Interviewer: Our subject is a mostly helical surface, with adjoining loops and a little strand, on a winged helix-turn-helix domain-containing protein from Streptomyces shenzhenensis.

The target is: MTDGHRPAGRLALHPDTRAVTLDGRTVRLSRKEFQLLALFVAEPDTVHTAAELVRRVWHAPPLPEAGPAVDVEVARLRAKLGFPPFLHGRRGAGYRLDASALSEAGPADAEGADPE

The minibinder meant to cover it starts as: MTEKDREIVLRFMFLKLPVYEKYKKLARKLRKKGKIKLAKEAKRIYNEIQDSIDELQDNFEDLIA

Predicted starting complex, target first:
């Protein structure tokens, strides 16, 4: 199983356009989706609760409606990125981005020099 | 805009997201039952709801900034 690619920074954030490049594919994100991803990238391997994200991204008090809304925004972010395996989490348990996604390891594509 | 006004707007925006999620679940159920046209319609609706919320959030952040 040899479908690897040479890593080159799999995930790149472009704040000016709110765009993300993932494995050569560029995706435009909403302001909140980008802010969420930027926080995850800045603090990898750390579980971020919805309450924390409400406070840090929306600058809002702990409103009962906010947690479900954050869960929705993270779900949209995941979908736009193609459900990347390095972004984990569930409603009620929080969300985490694996630091390995910031180096070179992709979900299955870390190889380039093999003959056919 | 006061902090109270901002909180009211935020609560309103946050309340719309459960509706979005209900349509998303409906779309998934319809796809599993093979009702693809209806599932695509439900998906259009929930995408429009989410896009509307994103636009509203952007507008309010610009006004507050």
């Amino acid at each position: 199983m040899t479908d690897g690619h040479r890593p080159a920074g799999r995930l790149a954030l472009h704040p000016d356009t709110r765009a993300v490049t993932l494995d050569g594919r560029t995706v435009r994100l909403s302001r909140k989706e980008f802010q969420l991803l930027a926080l995850f990238v800045a603090e990898p391997d750390t579980v971020h609760t919805a309450a924390e994200l409400v406070r840090r991204v929306w600058h809002a008090p702990p409103l009962p409606e906010a947690g479900p809304a954050v869960d929705v925004e993270v779900a949209r972010l995941r979908a736009k990125l193609g459900f990347p395996p390095f972004l984990h989490g569930r409603r009620g348990a929080g969300y985490r981005l694996d630091a390995s996604a910031l180096s070179e390891a992709g979900p299955a594509d870390a190889e380039g020099a093999d003959p056919e | 805009m006061t902090e109270k006004d901002r909180e009211i707007v935020l609560r309103f925006m946050f309340l719309k997201l459960p509706v979005y999620e209900k349509y998303k679940k409906l779309a998934r159920k319809l796809r599993k039952k093979g009702k693809i046209k209806l599932a695509k319609e439900a998906k259009r609706i929930y995408n429009e709801i989410q896009d509307s919320i994103d636009e509203l959030q952007d507008n309010f952040e610009d006004l507050i900034a």

Designer: All structures and binding effects here are inferred by computation, not observed. Each variant is built on the best design so far and compared with it.

Interviewer: Does binding get worse or better with Q50G and Q57H?

Designer: Better, most likely, and both carry forward. The start has no reliable pose. Now, on binder helix 2, Gly50's backbone hydrogen-bonds to target Arg76, and His57 rests against target Lys32 and Trp58. Glycine may allow a closer approach, but neither edit is isolated.

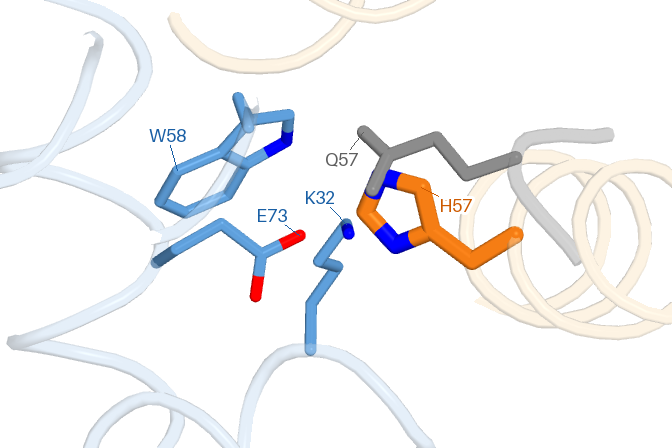
Q57H near target Lys32, Trp58 and Glu73, with old side chains gray, new ones orange and the target blue. In every panel, a dashed line is a polar contact in that particular model; a bond that most other predictions lack is treated as absent in the text.

Interviewer: Briefly: R11A with H57I, and binding?

Designer: Predicted to impair it greatly, leaving no credible pose. Alanine cannot keep helix 1 Arg11's salt bridge to target Glu65, and isoleucine replaces the ring beside target Trp58. Either could matter.

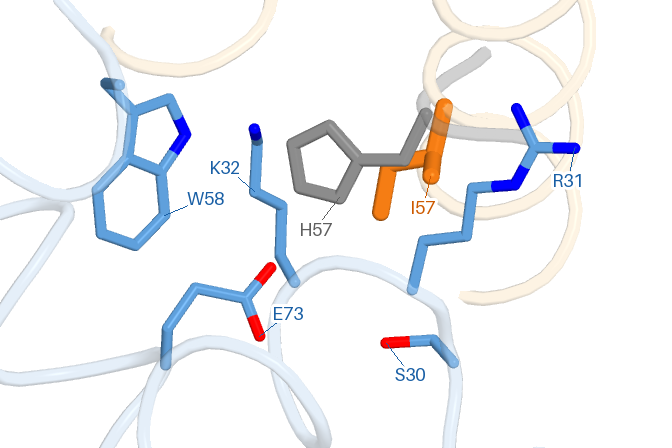
H57I on the earlier pose, near target Lys32 and Trp58.

Interviewer: Is it correct that R6T, D54E and D62W together outperform the best design so far?

Designer: Incorrect; they are predicted to underperform badly, with no dependable pose. Ordinarily, binder Arg6 hydrogen-bonds to the backbone of target Trp58 and His59, Asp54 pairs with target Arg76 and Lys80, and Asp62 with target Arg31. The edits remove or reposition these charges.

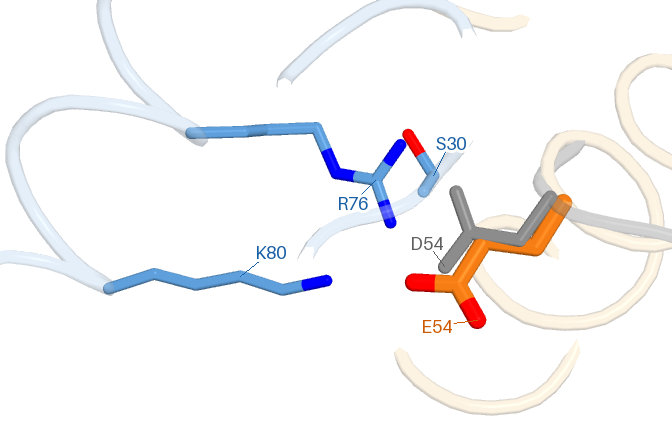
D54E on the earlier pose, near target Ser30, Arg76 and Lys80.

Interviewer: Worse or better with P18L?

Designer: Much better, most likely, and it stays. Binder Pro18 only grazes target Val72, whereas leucine packs against target Glu65, Pro68 and Ala69. It probably fills that patch better while relieving helix 1 of a helix-disrupting proline.

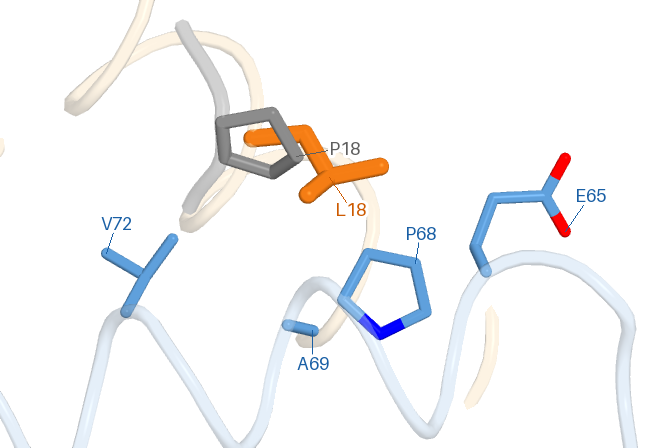
P18L near target Glu65, Pro68, Ala69 and Val72.

Interviewer: What do E21N, H57R and I64T do to binding?

Designer: Impair it severely in the prediction, with no clear pose. Asparagine gives up binder Glu21's salt bridge to target Arg91, and arginine could put a positive charge beside target Lys32. Binder Ile64 has only marginal contacts to lose.

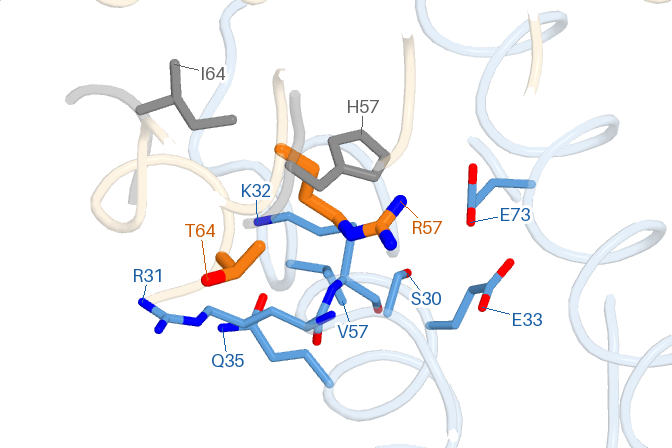
H57R and I64T on the earlier pose, near target Arg31, Lys32 and Gln35.

Interviewer: Does F14Q outperform the best design so far?

Designer: No, it is predicted to fall far short, and the pose becomes uncertain. On helix 1, Phe14 nestles among target Trp58, Ala60, Leu63, Glu65, Ala66 and Ala69. Polar glutamine presumably cannot replace a large ring in such greasy surroundings.

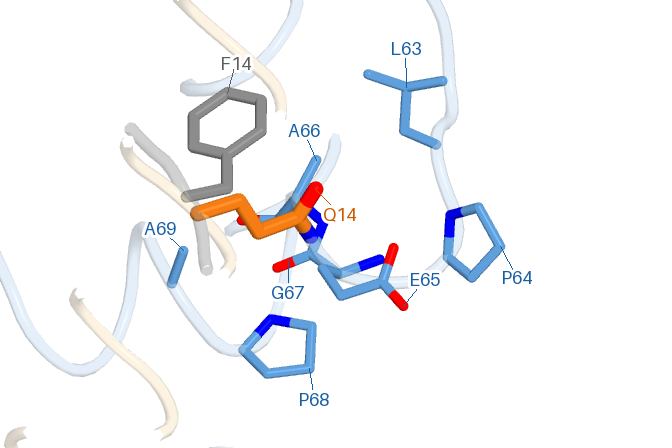
F14Q on the earlier pose, near target Leu63, Ala66 and Ala69.

Interviewer: Worse or better with M13I, L17A and Y20F?

Designer: Better, most likely, and all are kept. Binder position 13 has no lasting contact either way. Ala17 keeps target Ala69 and Val72 but loses Glu73, and Phe20 covers target Val72 and Arg76 as tyrosine does. Binder His57 gains a hydrogen bond to target Trp58, though the contacts don't single out a cause.

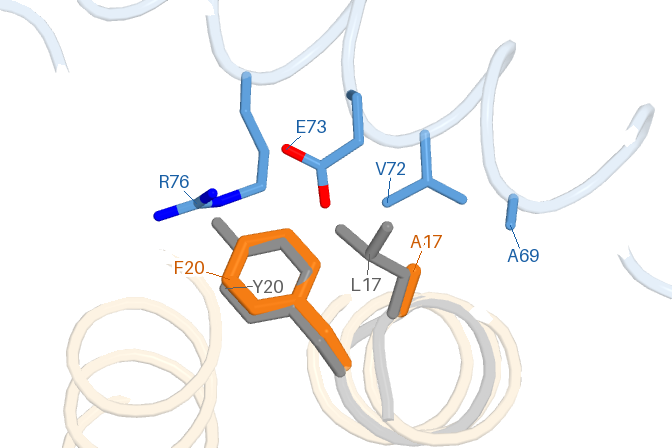
L17A and Y20F near target Ala69, Val72, Glu73 and Arg76.

Interviewer: Briefly: F14H, D58E and I64T?

Designer: A steep predicted loss, without a trustworthy pose. Histidine makes the binder's central ring smaller and more polar. Glutamate lengthens binder Asp58, which pairs with target Arg18 and hydrogen-bonds to the Arg31 backbone. The blame can't be divided.

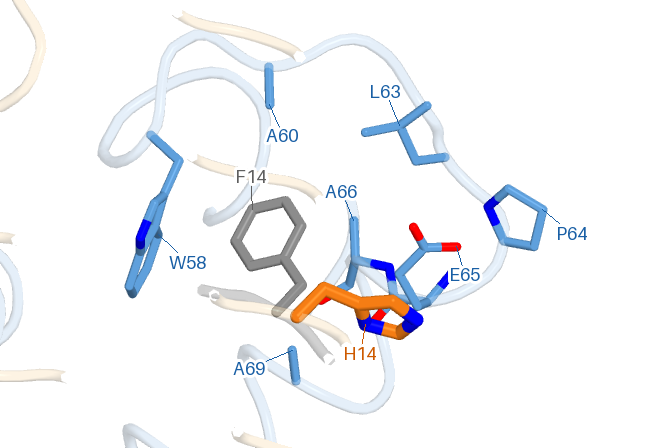
F14H on the earlier pose, near target Trp58, Ala60 and Leu63.

Interviewer: Do I8A and A17L beat the best design so far?

Designer: No, predicted binding is on par, so they aren't adopted. Binder position 8 stays off the interface. Leu17 regains target Glu73 and binder Asp62 pairs with target Arg31, yet added contacts bring no clear benefit.

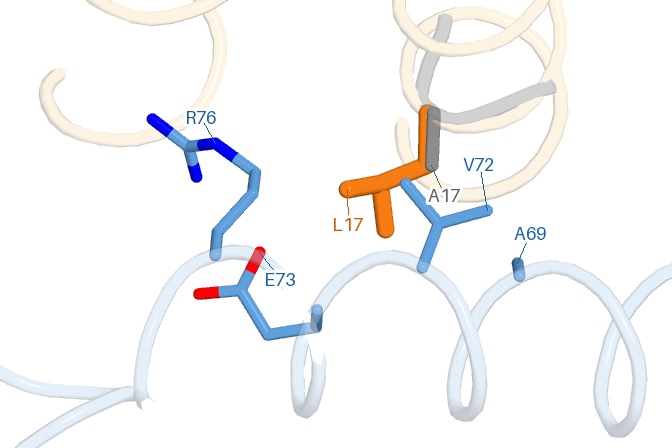
A17L near target Ala69, Val72 and Glu73.

Interviewer: Which way does binding go with L15H, F20Q, H57Q and D58E?

Designer: Much worse, most likely. Binder position 15 leaves target Glu65, and Gln20 loses target Val72 and merely brushes Arg76. Gln57 keeps histidine's contacts. Glu58 pairs with target Arg18 and Arg31 but drops the backbone bond, and binder Asp54 loses target Lys80. Weaker hydrophobic packing plausibly contributes.

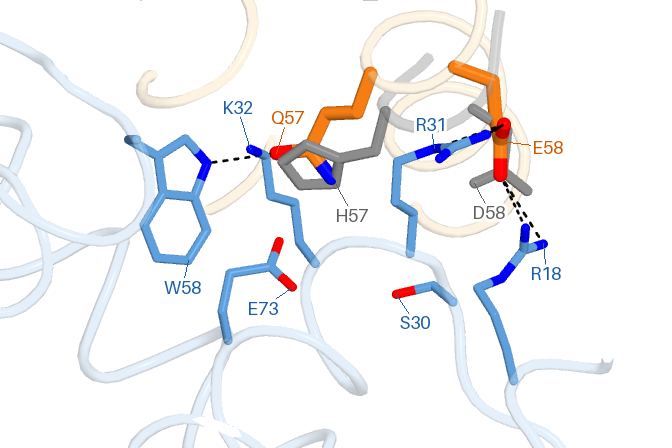
D58E and H57Q near target Arg18, Arg31, Lys32 and Trp58.

Interviewer: And the effect of D58Y?

Designer: Predicted to impair binding sharply. Tyrosine leans on target Ser30, giving up both the Arg18 salt bridge and the Arg31 backbone bond. Binder Glu61 picks up target Arg18, evidently without compensating. This spot on helix 2 seems to want a short acid.

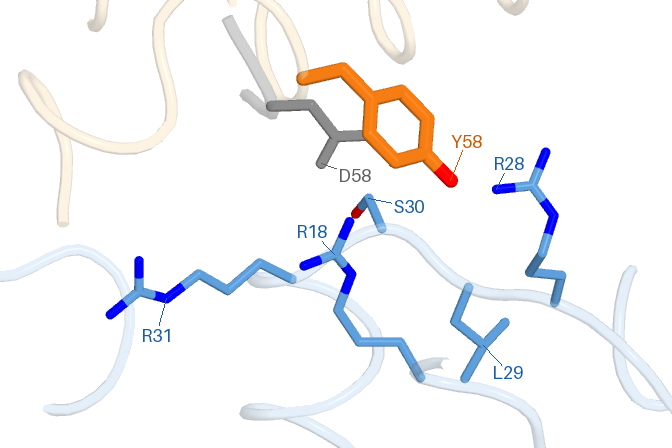
D58Y near target Arg18, Ser30 and Arg31.

Interviewer: Do L18M, F20Y, D51T and D54W outperform the best design so far?

Designer: No, they are predicted to do far worse, with no settled pose. Binder Asp51 hardly reaches target Arg76, while positions 18 and 20 remain capable of packing. I suspect bulky Trp54, which cannot form salt bridges to target Arg76 and Lys80, but it isn't tested alone.

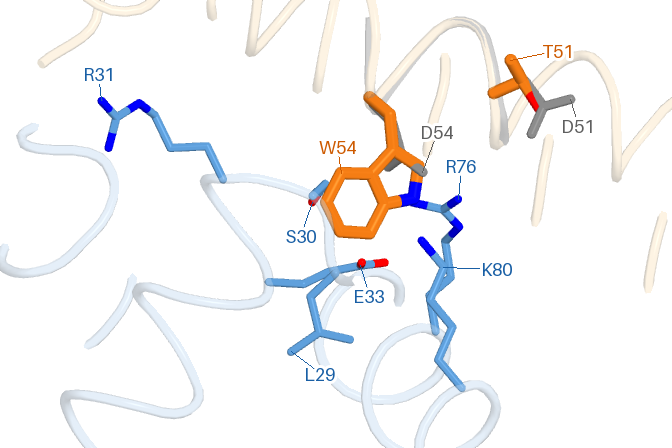
D54W and D51T on the earlier pose, near target Arg76 and Lys80.

Interviewer: Worse or better with E21N and H57Q?

Designer: Worse, most likely. Binder Asn21 still touches target Val72 but loses the Arg91 salt bridge. Gln57 preserves the contacts with target Lys32 and Trp58, so the missing charge is the likelier cause.

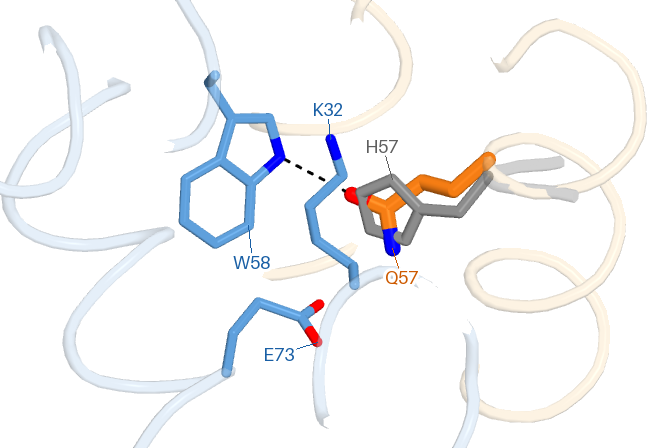
H57Q near target Lys32 and Trp58.

Interviewer: Briefly: F14L, G50S, I53M and D58M?

Designer: A large predicted loss. Leu14 no longer reaches target Ala60, Leu63 or Glu65, Met58 forfeits the aspartate's polar bonds, and binder Arg6 leaves its target loop. Ser50 hydrogen-bonds to target Arg76 and Met53 packs against it, apparently too little in return.

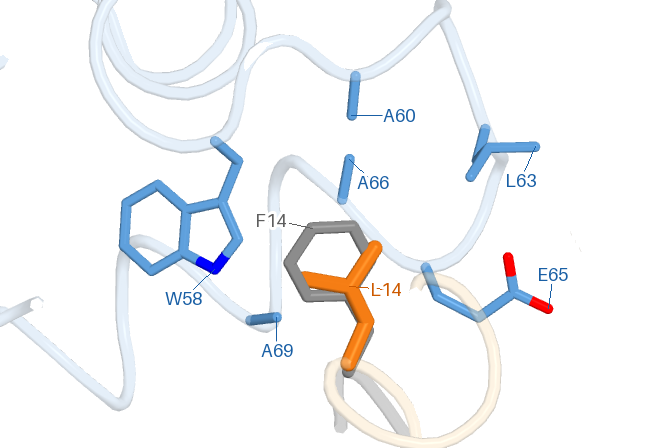
F14L near target Trp58, Ala60, Leu63 and Ala69.

Interviewer: Are A17P, L18V and G50M an advance?

Designer: No, they are predicted to underperform heavily. The binder shifts, and its Arg6 disengages. Pro17 adds target Pro68 but may distort helix 1, shorter Val18 loses its patch, and Met50 trades the backbone bond to target Arg76 for packing.

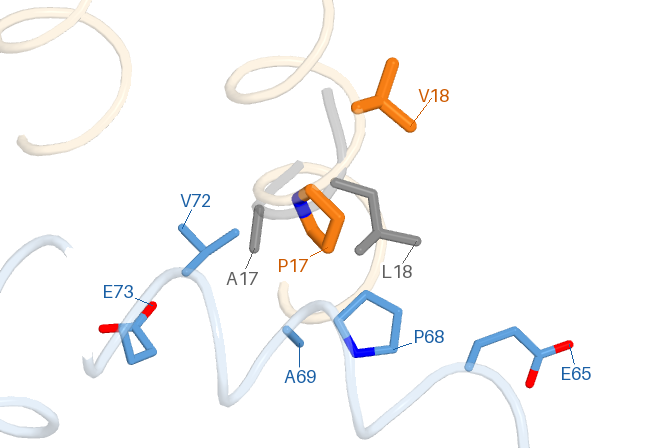
A17P and L18V near target Glu65, Pro68, Ala69 and Val72.

Interviewer: Worse or better with R11E, A17L and F20Y?

Designer: Far worse, most likely, with no convincing pose. Leu17 and Tyr20 both occur in earlier designs that dock. That points to binder Glu11, which would repel target Glu65 where arginine attracts it.

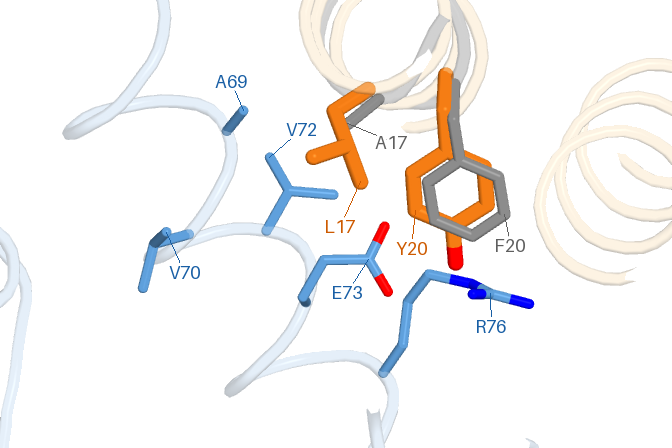
A17L and F20Y on the earlier pose, near target Val72, Glu73 and Arg76.

Interviewer: What about R6H with A65L?

Designer: Predicted to impair binding. His6 loses arginine's backbone bonds to target Trp58 and His59, perhaps for lack of reach. The binder's last residue also loses its faint touch on target His59. Salt bridges gained on helix 2 don't appear to offset this.

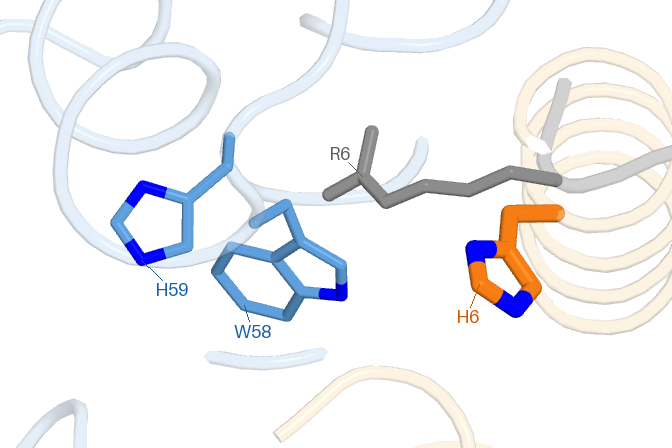
R6H near target Trp58 and His59.

Interviewer: Do I53S, D54Y and H57R improve on the best design so far?

Designer: No, the prediction is much poorer, and no firm pose emerges. Binder Ile53 is peripheral, but Tyr54 removes the acid serving target Arg76 and Lys80, and Arg57 may repel target Lys32. Together they make helix 2 more positive against a basic patch.

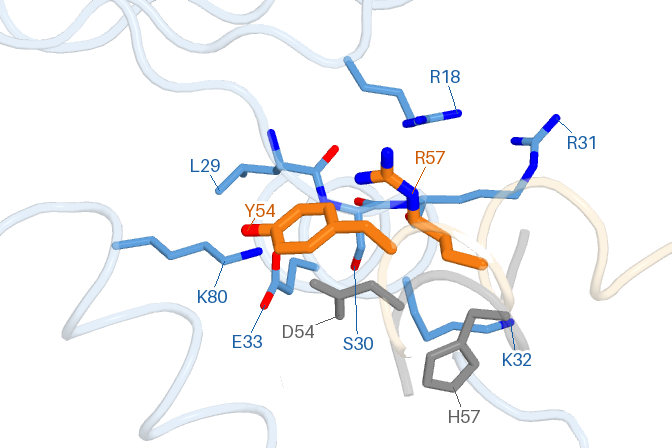
D54Y and H57R on the earlier pose, near target Arg31, Lys32 and Lys80.

Interviewer: Worse or better with E7I, I8A, A17L and H57Q?

Designer: Better, most likely, and all are kept. On helix 1, Ile7 adds target Pro61 to the Leu63 contact, and Leu17 reaches target Glu73. Gln57 holds histidine's contacts. Binder Glu61 and Asp62 pair with target Lys32 and Arg31, though Arg6 loses some grip. Since I8A with A17L is about neutral, E7I is a plausible contributor, but not an isolated one.

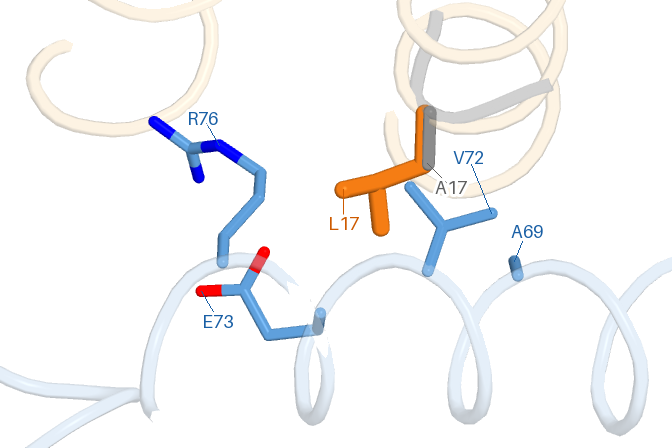
A17L near target Ala69, Val72, Glu73 and Arg76.

Interviewer: Which design comes out best overall?

Designer: That last variant, predicted to bind far better than the start, with a confidently modelled interface: MTEKDRIAVLRFIFLKLLVFEKYKKLARKLRKKGKIKLAKEAKRIYNEIGDSIDELQDNFEDLIA

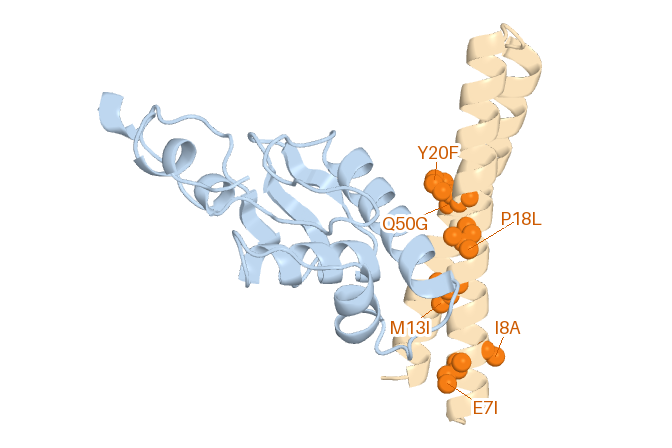
The final complex, target pale blue and binder pale orange, with side chains changed from the start as orange spheres.

Interviewer: What does this target want from a binder?

Designer: The predictions favor a hydrophobic face on helix 1: Phe14 beside target Trp58 and Leu63, and Leu18 over target Pro68 and Ala69, supported by Ile7, Leu10, Leu15 and Phe20. Position 17 takes alanine or leucine. Around that face, binder Arg11 and Glu21 meet target Glu65 and Arg91, and Arg6 reaches the target's His59 backbone.

On helix 2, they favor short acids at 54 and 58 facing the target's arginines and lysines, glycine at 50, and histidine or glutamine at 57. They disfavor polar residues at 14, proline at 18 and tyrosine at 58. Less certainly, because those edits come in groups, they argue against an acid at 11, bulk at 54 and arginine at 57.